# Design review: an antibody Fv against a halobacterial FlgM domain protein

The target, an anti-sigma-28 factor FlgM C-terminal domain-containing protein from Halobacteria: MDATELDRRLREEFDPPEGARRVVVREARDLVDSGDYRADAGVELTAEAIISNLSDAPKEQSLPEKWNWWMGSLGIAYGGYTEFLIVRWERTNR

The starting Fv: VH: QITLKESGPTLVKPTQTLTLTCTFSGFSLDSTNIFLSWIRQPPGKALEWLALIFGNGITNNNPSLKSRLTVTKDTSKNQVVLTMTNMDPVDTATYYCARSGSLGTFDYWGQGTLVTVSS VL: DIQMTQSPSSLSTSVGDRVTITCRASQGIYNFLAWYQQKPGKAPKLLIYEASSLQSGVASRFSGSGSGTDFTFTISSLQPEDVATYFCQQSVQSPLTFGQGTKLEIK

Structure prediction before any mutation:
Amino acid sequence: MDATELDRRLREEFDPPEGARRVVVREARDLVDSGDYRADAGVELTAEAIISNLSDAPKEQSLPEKWNWWMGSLGIAYGGYTEFLIVRWERTNR
Amino acid sequence: QITLKESGPTLVKPTQTLTLTCTFSGFSLDSTNIFLSWIRQPPGKALEWLALIFGNGITNNNPSLKSRLTVTKDTSKNQVVLTMTNMDPVDTATYYCARSGSLGTFDYWGQGTLVTVSS
Amino acid sequence: DIQMTQSPSSLSTSVGDRVTITCRASQGIYNFLAWYQQKPGKAPKLLIYEASSLQSGVASRFSGSGSGTDFTFTISSLQPEDVATYFCQQSVQSPLTFGQGTKLEIK
Repeated sequence: MDATELDRRLREEFDPPEGARRVVVREARDLVDSGDYRADAGVELTAEAIISNLSDAPKEQSLPEKWNWWMGSLGIAYGGYTEFLIVRWERTNR
Repeated sequence: QITLKESGPTLVKPTQTLTLTCTFSGFSLDSTNIFLSWIRQPPGKALEWLALIFGNGITNNNPSLKSRLTVTKDTSKNQVVLTMTNMDPVDTATYYCARSGSLGTFDYWGQGTLVTVSS
Repeated sequence: DIQMTQSPSSLSTSVGDRVTITCRASQGIYNFLAWYQQKPGKAPKLLIYEASSLQSGVASRFSGSGSGTDFTFTISSLQPEDVATYFCQQSVQSPLTFGQGTKLEIK
């Protein structure tokens, strides 16, 4: 997964605060590096696939909330994925 | 304009197979992250989650009932179908179809259909 | 399976009173907790999602708090139309599970 491309696409698609974008890029790298998605879905995650999945989330949600929405969906489908949740974002969100 | 409606038999004999259809409108079930779920409620008792199906076709069944449950979808008809084998009087309940919301919550529900299992 | 235990099972109180209902998960569920209202003969209505977020169109007298295993649902000032059964639901893992419900009545 191209993290530089993901960072650029997150800015273009969602225009989030810089901190929110950085946290999501970090979690996306951790998710890809874990191999869990590859094992469950049978395909490698790309920056485009991540953007597409985050775009399915409710429009009013912040970028970290969209990420957690997606991780929740994966957890429902396959089990797991709780280690990739952004749980401290709300305390620092500006 | 998001709506869901359950249809199927209201009376089933023990050992028969129940087939319920959820017909929905106002959204598309072709996203990998939106799912529809079947949930039942025996009279006067707690809700029990039965099964779900995602837009990409992935299903998940309650392990306590997994061998009895099949969920399929027909995207062209905006329908999700539950099949439940070997019905028993303890399966008497109102059966609901519901759409996923945030973090696996259910933000839209059908009106429910009461299914009575008796001889 | 994650068990959801609500307290109390039933509650009778007066219009204008503060109502508090608790929900305990048998293991950590982060904030994957929803609260529903159900009136007789009706489908459940989602009130609170993500433990504390108010669903669109829901009155501001309803609120939720908590994380991990212990969660609280509050009605700040009970209204006559709030007579219903309330229940929690976890969504951190399959099977999705619901609390047994709290029946709320007016004295």

The site was mostly helical, running from N53 and D56 across W69, G72 and S73 to I76, A77 and Y78, with loop residues such as T82 and L85 alongside. Binder residues carry H: for heavy chain or L: for light chain and are numbered sequentially along each; target residues have no prefix. Initially, H:S31 and H:N33 hydrogen-bonded to D56, H:F35 and H:F54 lay against I76, and L:Y30 and L:F32 met L85.

All structures were computed, and each change in binding was judged from a prediction, with no experiment behind it. Each variant was compared with the baseline, the best design up to that point.

## The heavy chain along the W69–Y78 helix

H:S31→G with H:F54→W was disfavored by the calculation. Glycine gave up the serine's hydrogen bond to D56, while tryptophan kept S73 and A77 but exchanged I76 for L74. H:N33 also lost its bonds to N53 and D56, so weaker polar anchoring may have been the cost.

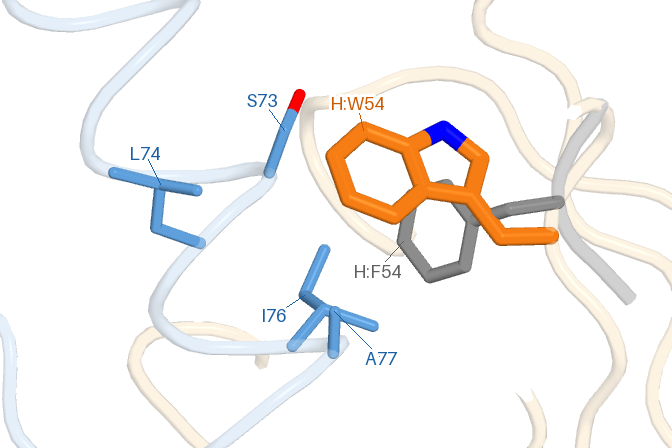
H:F54→W beside S73, L74, I76 and A77, with the old side chain gray, the new one orange and target residues blue. These views use one predicted model apiece and draw its polar contacts as dashes; a bond that most other predictions lack is treated as absent in the text.

Predicted affinity was lower for H:N60→Y with L:S91→I. The asparagine had hydrogen-bonded to the I76 backbone, whereas tyrosine only grazed that residue, and L:I91 made no lasting contact. The binder shifted and L:Y30 left T82 and L85, perhaps because a bulky ring could not stand in for a short amide.

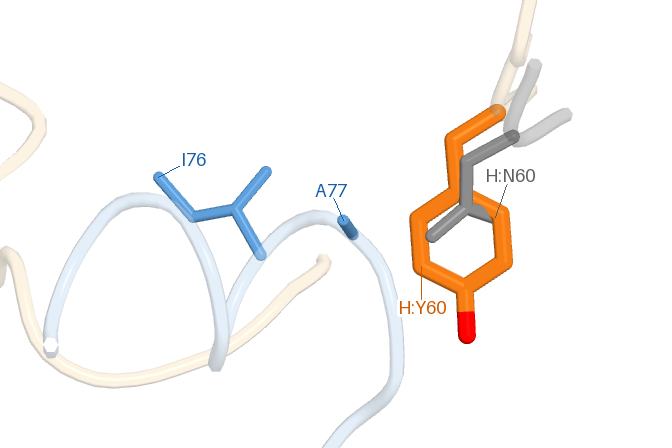
H:N60→Y near I76 and A77.

Combining H:I58→W with H:L103→T lowered predicted affinity. Tryptophan retained Y78 and reached A41, and threonine settled against W69, which leucine had only brushed. H:F54 lost S73, but the contacts offered no clear explanation.

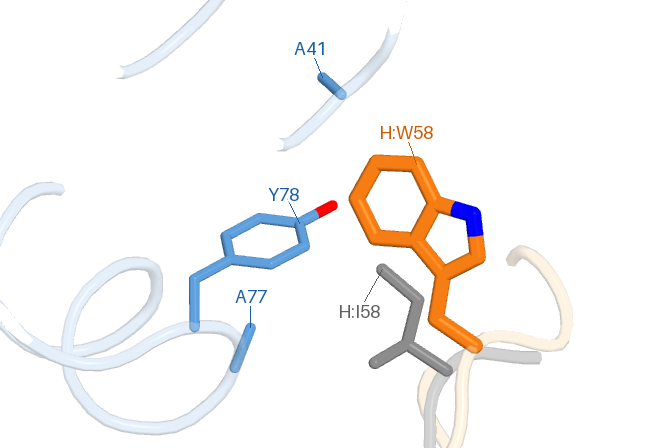
H:I58→W with A41, A77 and Y78.

H:N33→F with L:S91→Y was strongly favored by the calculation and became the baseline. Phenylalanine surrendered hydrogen bonds to N53, D56 and S73 and rested against D56, W69 and S73. L:Y91, like the serine, only skimmed I76. Elsewhere H:L103 gained S73 and L:Y30 traded T82 for a hydrogen bond to N68, while CDR-H2 lost some packing. An aromatic neighbor plausibly suited W69, although neither substitution was tested alone.

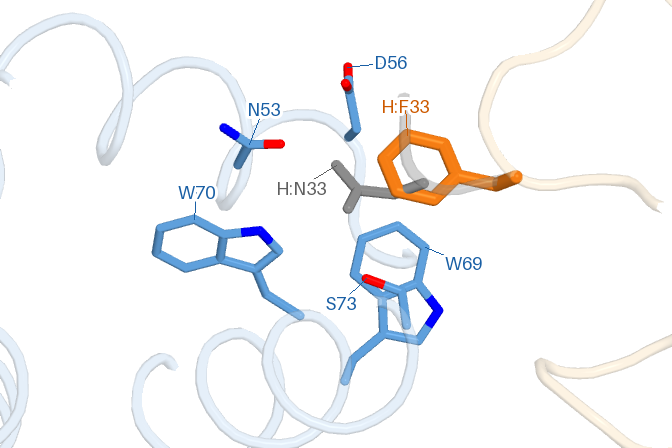
H:N33→F among N53, D56, W69, W70 and S73.

Predicted affinity fell sharply with H:G101→V and H:S102→G. Neither original residue had a stable target contact, and afterward only H:G102 lightly met W69 and S73. Across the interface, L:Q93 lost T82 and L:S94 lost its bond to G79. Moving the glycine may have changed the shapes available to CDR-H3.

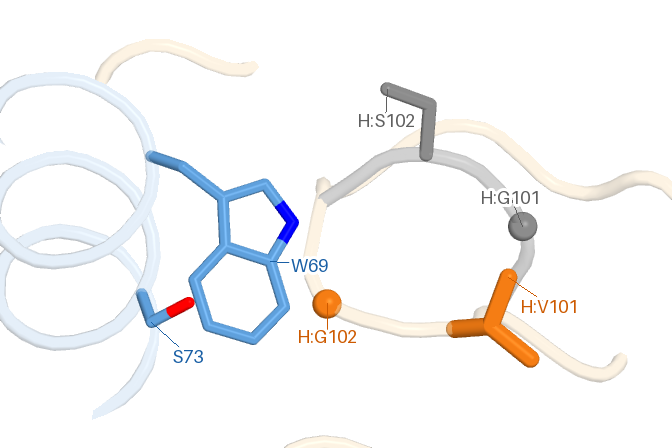
H:G101→V and H:S102→G near W69 and S73, with the old binder superimposed on the new pose.

## CDR-L3 and the G75–G80 backbone

The calculation strongly disfavored H:I58→H with L:S94→N. Histidine turned marginal contact with A77 and Y78 into packing and bonded to the A77 backbone. However, L:S94 had hydrogen-bonded to the backbone at G75, I76 and G79, and asparagine held only I76. L:Y30 also left N68. A short hydroxyl side chain probably fitted this helix end better than an amide.

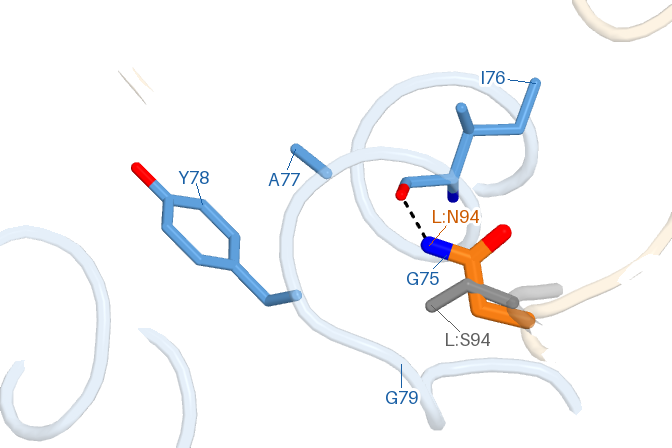
L:S94→N against the stretch from G75 to G79.

L:Q93→S with L:S94→T left predicted affinity about the same, and neither was kept. Threonine reproduced the backbone bonds of L:S94, consistent with the hydroxyl being the useful feature. L:S93 lost the glutamine's packing against T82 but retained the G80 bond and added one to G75.

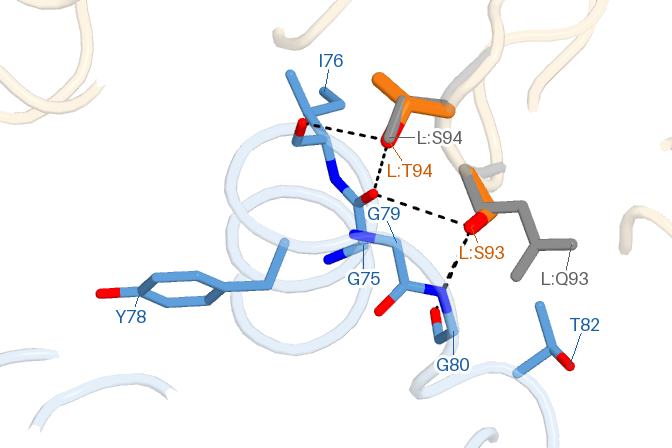
L:Q93→S and L:S94→T with G75, I76, G79, G80 and T82.

The calculation was essentially indifferent to H:F54→W with L:Q93→S, so the baseline stood. Tryptophan covered I76 and A77 as phenylalanine had, and serine kept G75 and G80 while releasing T82. Both seemed tolerable with the main contacts preserved.

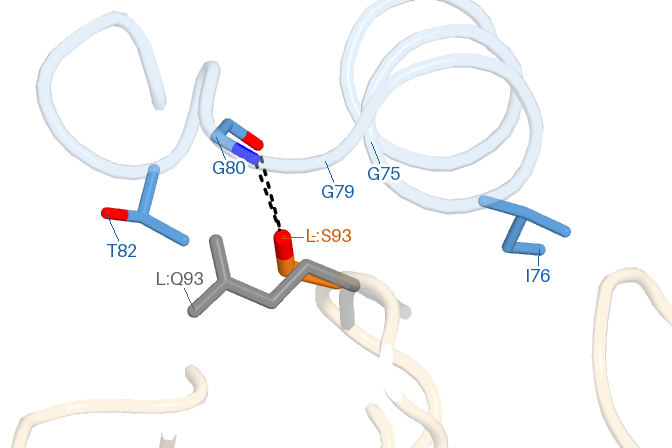
L:Q93→S near G75, G80 and T82.

## The N68 flank and the surroundings of I76

H:L52→T with L:Y30→V gave lower predicted affinity. Threonine lost the leucine's faint contact with I76. Valine lay against L85 in place of the tyrosine's packing and hydrogen bond at N68, and L:F32 came away from G72. A small nonpolar side chain was probably a poor partner for the N68 amide.

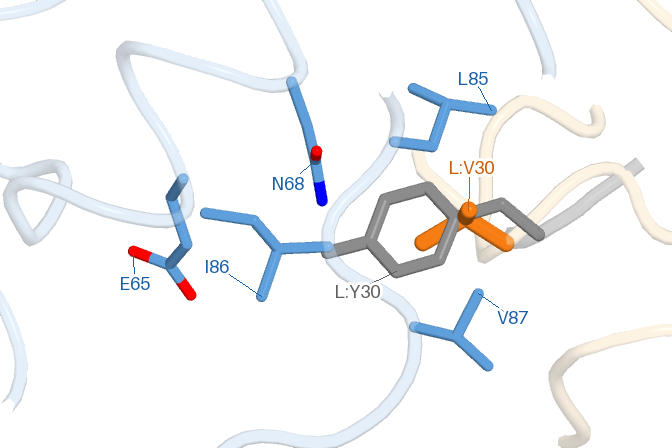
L:Y30→V with E65, N68, L85, I86 and V87.

For H:G104→V with L:Y30→H, predicted affinity was much lower. Histidine abandoned N68 and only brushed L85 and V87. Valine made fuller contact with I76 than glycine had, but neighboring H:L103 lost W69 and S73, suggesting that the added bulk displaced the loop.

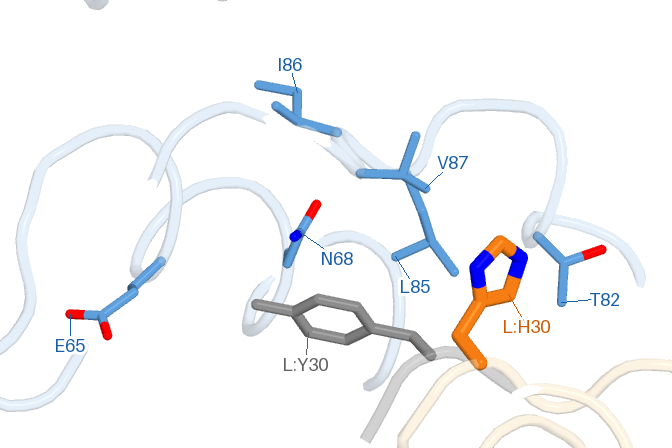
L:Y30→H near N68, T82, L85 and V87.

L:Y91→F with L:Q93→T was disfavored by the calculation. Threonine kept the glutamine's contacts and added a bond to the G75 backbone, while phenylalanine remained at the fringe of I76. L:Y30 lost its hydrogen bond to N68, so the L:Y91 hydroxyl may have helped indirectly by positioning nearby residues.

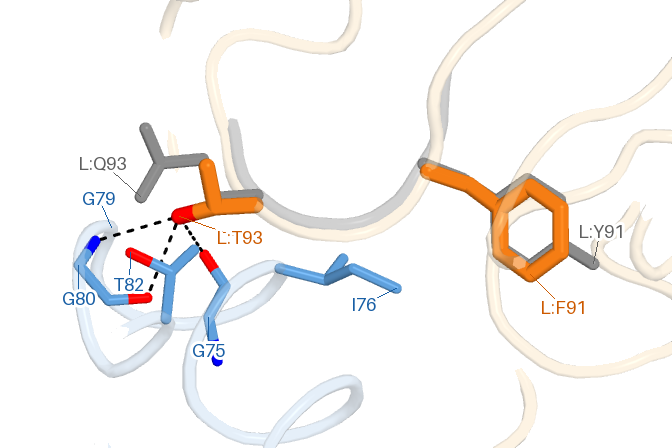
L:Y91→F and L:Q93→T with G75, I76, G80 and T82.

## The D56–W69 patch and the CDR-L3 edge

Pairing H:L103→F with L:S94→G lowered predicted affinity greatly. Phenylalanine kept W69 and G72 but exchanged S73 for N68, and glycine retained none of the serine's contacts. The binder moved, with H:F33 leaving D56. Loss of the CDR-L3 anchor was a plausible cause, though the larger ring could have contributed.

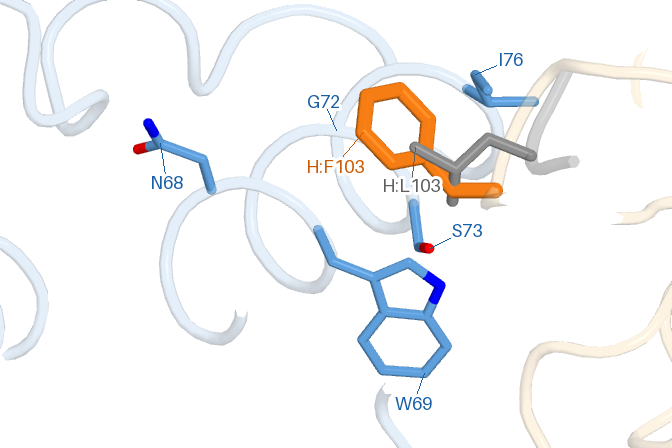
H:L103→F among N68, W69, G72, S73 and I76.

The calculation disfavored H:F33→H with L:S94→I. Histidine kept the packing against D56 and W69 and added hydrogen bonds to N53, D56 and S73. Isoleucine still touched I76 but made none of the serine's backbone bonds, and both L:Y30 and L:F32 lost N68. The light-chain losses may have outweighed any benefit from histidine.

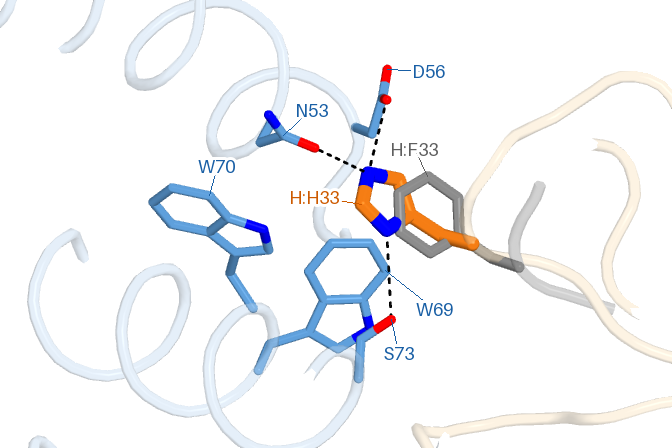
H:F33→H with N53, D56, W69, W70 and S73.

Predicted affinity was far lower with L:Y91→F and L:Q93→N. Phenylalanine again hardly reached I76. Asparagine kept the G80 bond but packed against G79 instead of G75 and T82, and L:Y30 moved from N68 to L85 and V87. The earlier L:F91 variant differed only in carrying L:T93 and suffered less, suggesting that threonine fitted better.

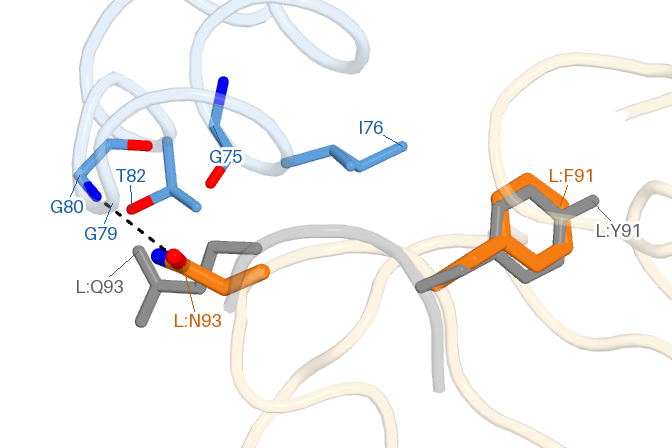
L:Y91→F and L:Q93→N near G75, I76, G79, G80 and T82.

H:F33→Y with L:Q93→T gave higher predicted affinity, and both entered the baseline. Tyrosine lost S73 but kept a ring against D56 and W69 and added a hydrogen bond to D56, a natural pairing of hydroxyl and carboxylate. Threonine again added a G75 backbone bond while retaining G80 and T82. Either could have helped, although L:T93 had not been enough to give a gain alongside L:F91.

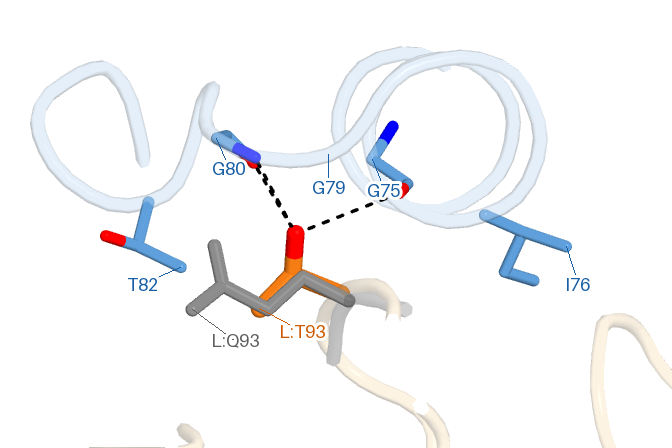
L:Q93→T beside G75, I76, G79, G80 and T82.

## Packing around I76, A77 and T82

H:G104→F with L:V92→N was heavily disfavored by the calculation. Glycine had sat at the edge of I76 and valine against T82. The variant could not be placed reliably, so crowding by the ring and loss of nonpolar packing remained conjectures.

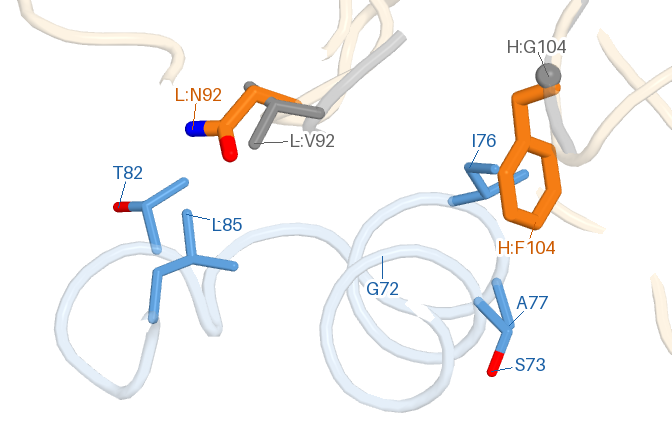
H:G104→F and L:V92→N, overlaid on the earlier design's pose, near G72, I76, T82 and L85.

With H:F54→I and L:T93→A, predicted affinity dropped steeply. Phenylalanine had covered A77, and threonine had bonded to G75 and G80. Removing both ring and hydroxyl may have loosened the two chains' hold, but the modelled complex was too uncertain to show new contacts.

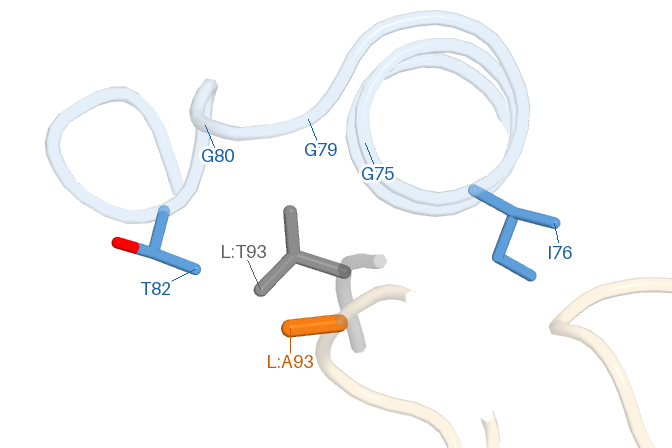
L:T93→A with G75, G80 and T82.

## The resulting interface

The best design carried H:N33→Y, L:S91→Y and L:Q93→T. Its predicted affinity was much higher than that of the starting Fv, and its interface was modelled with confidence.

Its sequence: VH: QITLKESGPTLVKPTQTLTLTCTFSGFSLDSTYIFLSWIRQPPGKALEWLALIFGNGITNNNPSLKSRLTVTKDTSKNQVVLTMTNMDPVDTATYYCARSGSLGTFDYWGQGTLVTVSS VL: DIQMTQSPSSLSTSVGDRVTITCRASQGIYNFLAWYQQKPGKAPKLLIYEASSLQSGVASRFSGSGSGTDFTFTISSLQPEDVATYFCQQYVTSPLTFGQGTKLEIK

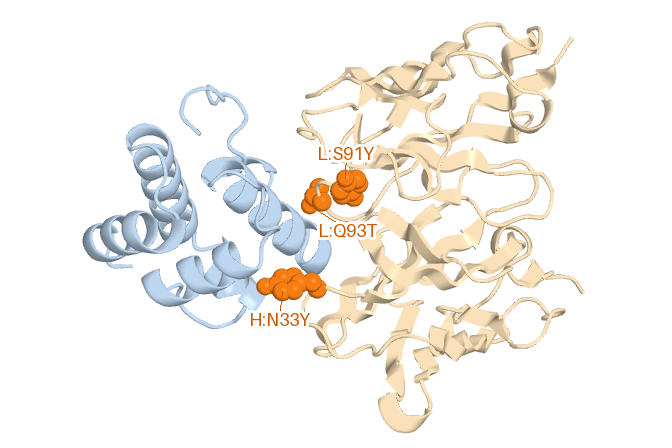
The final complex, with the target pale blue, the binder pale orange and side chains that differ from the start as orange spheres.

Because substitutions came in pairs, preferences at single positions remained inferences. On the helical face, the predictions favored an aromatic ring against W69, best of all H:Y33 with its bond to D56. Around it were H:L103 across W69, G72 and S73, the hydrophobic H:F35, H:F54 and H:I58 along I76 to Y78, and the H:N60 amide bonded to the backbone. On the light chain, they favored short hydroxyl side chains, as in L:T93 and L:S94, facing the G75–G80 backbone, with L:V92 against T82, L:Y30 and L:F32 against N68, and L:Y91 retained despite little direct contact.

The changes to avoid, by the same predictions, were removing the hydroxyl of L:S94 or L:Y91, replacing L:Y30, and adding bulk at H:G101, H:G104 or H:N60.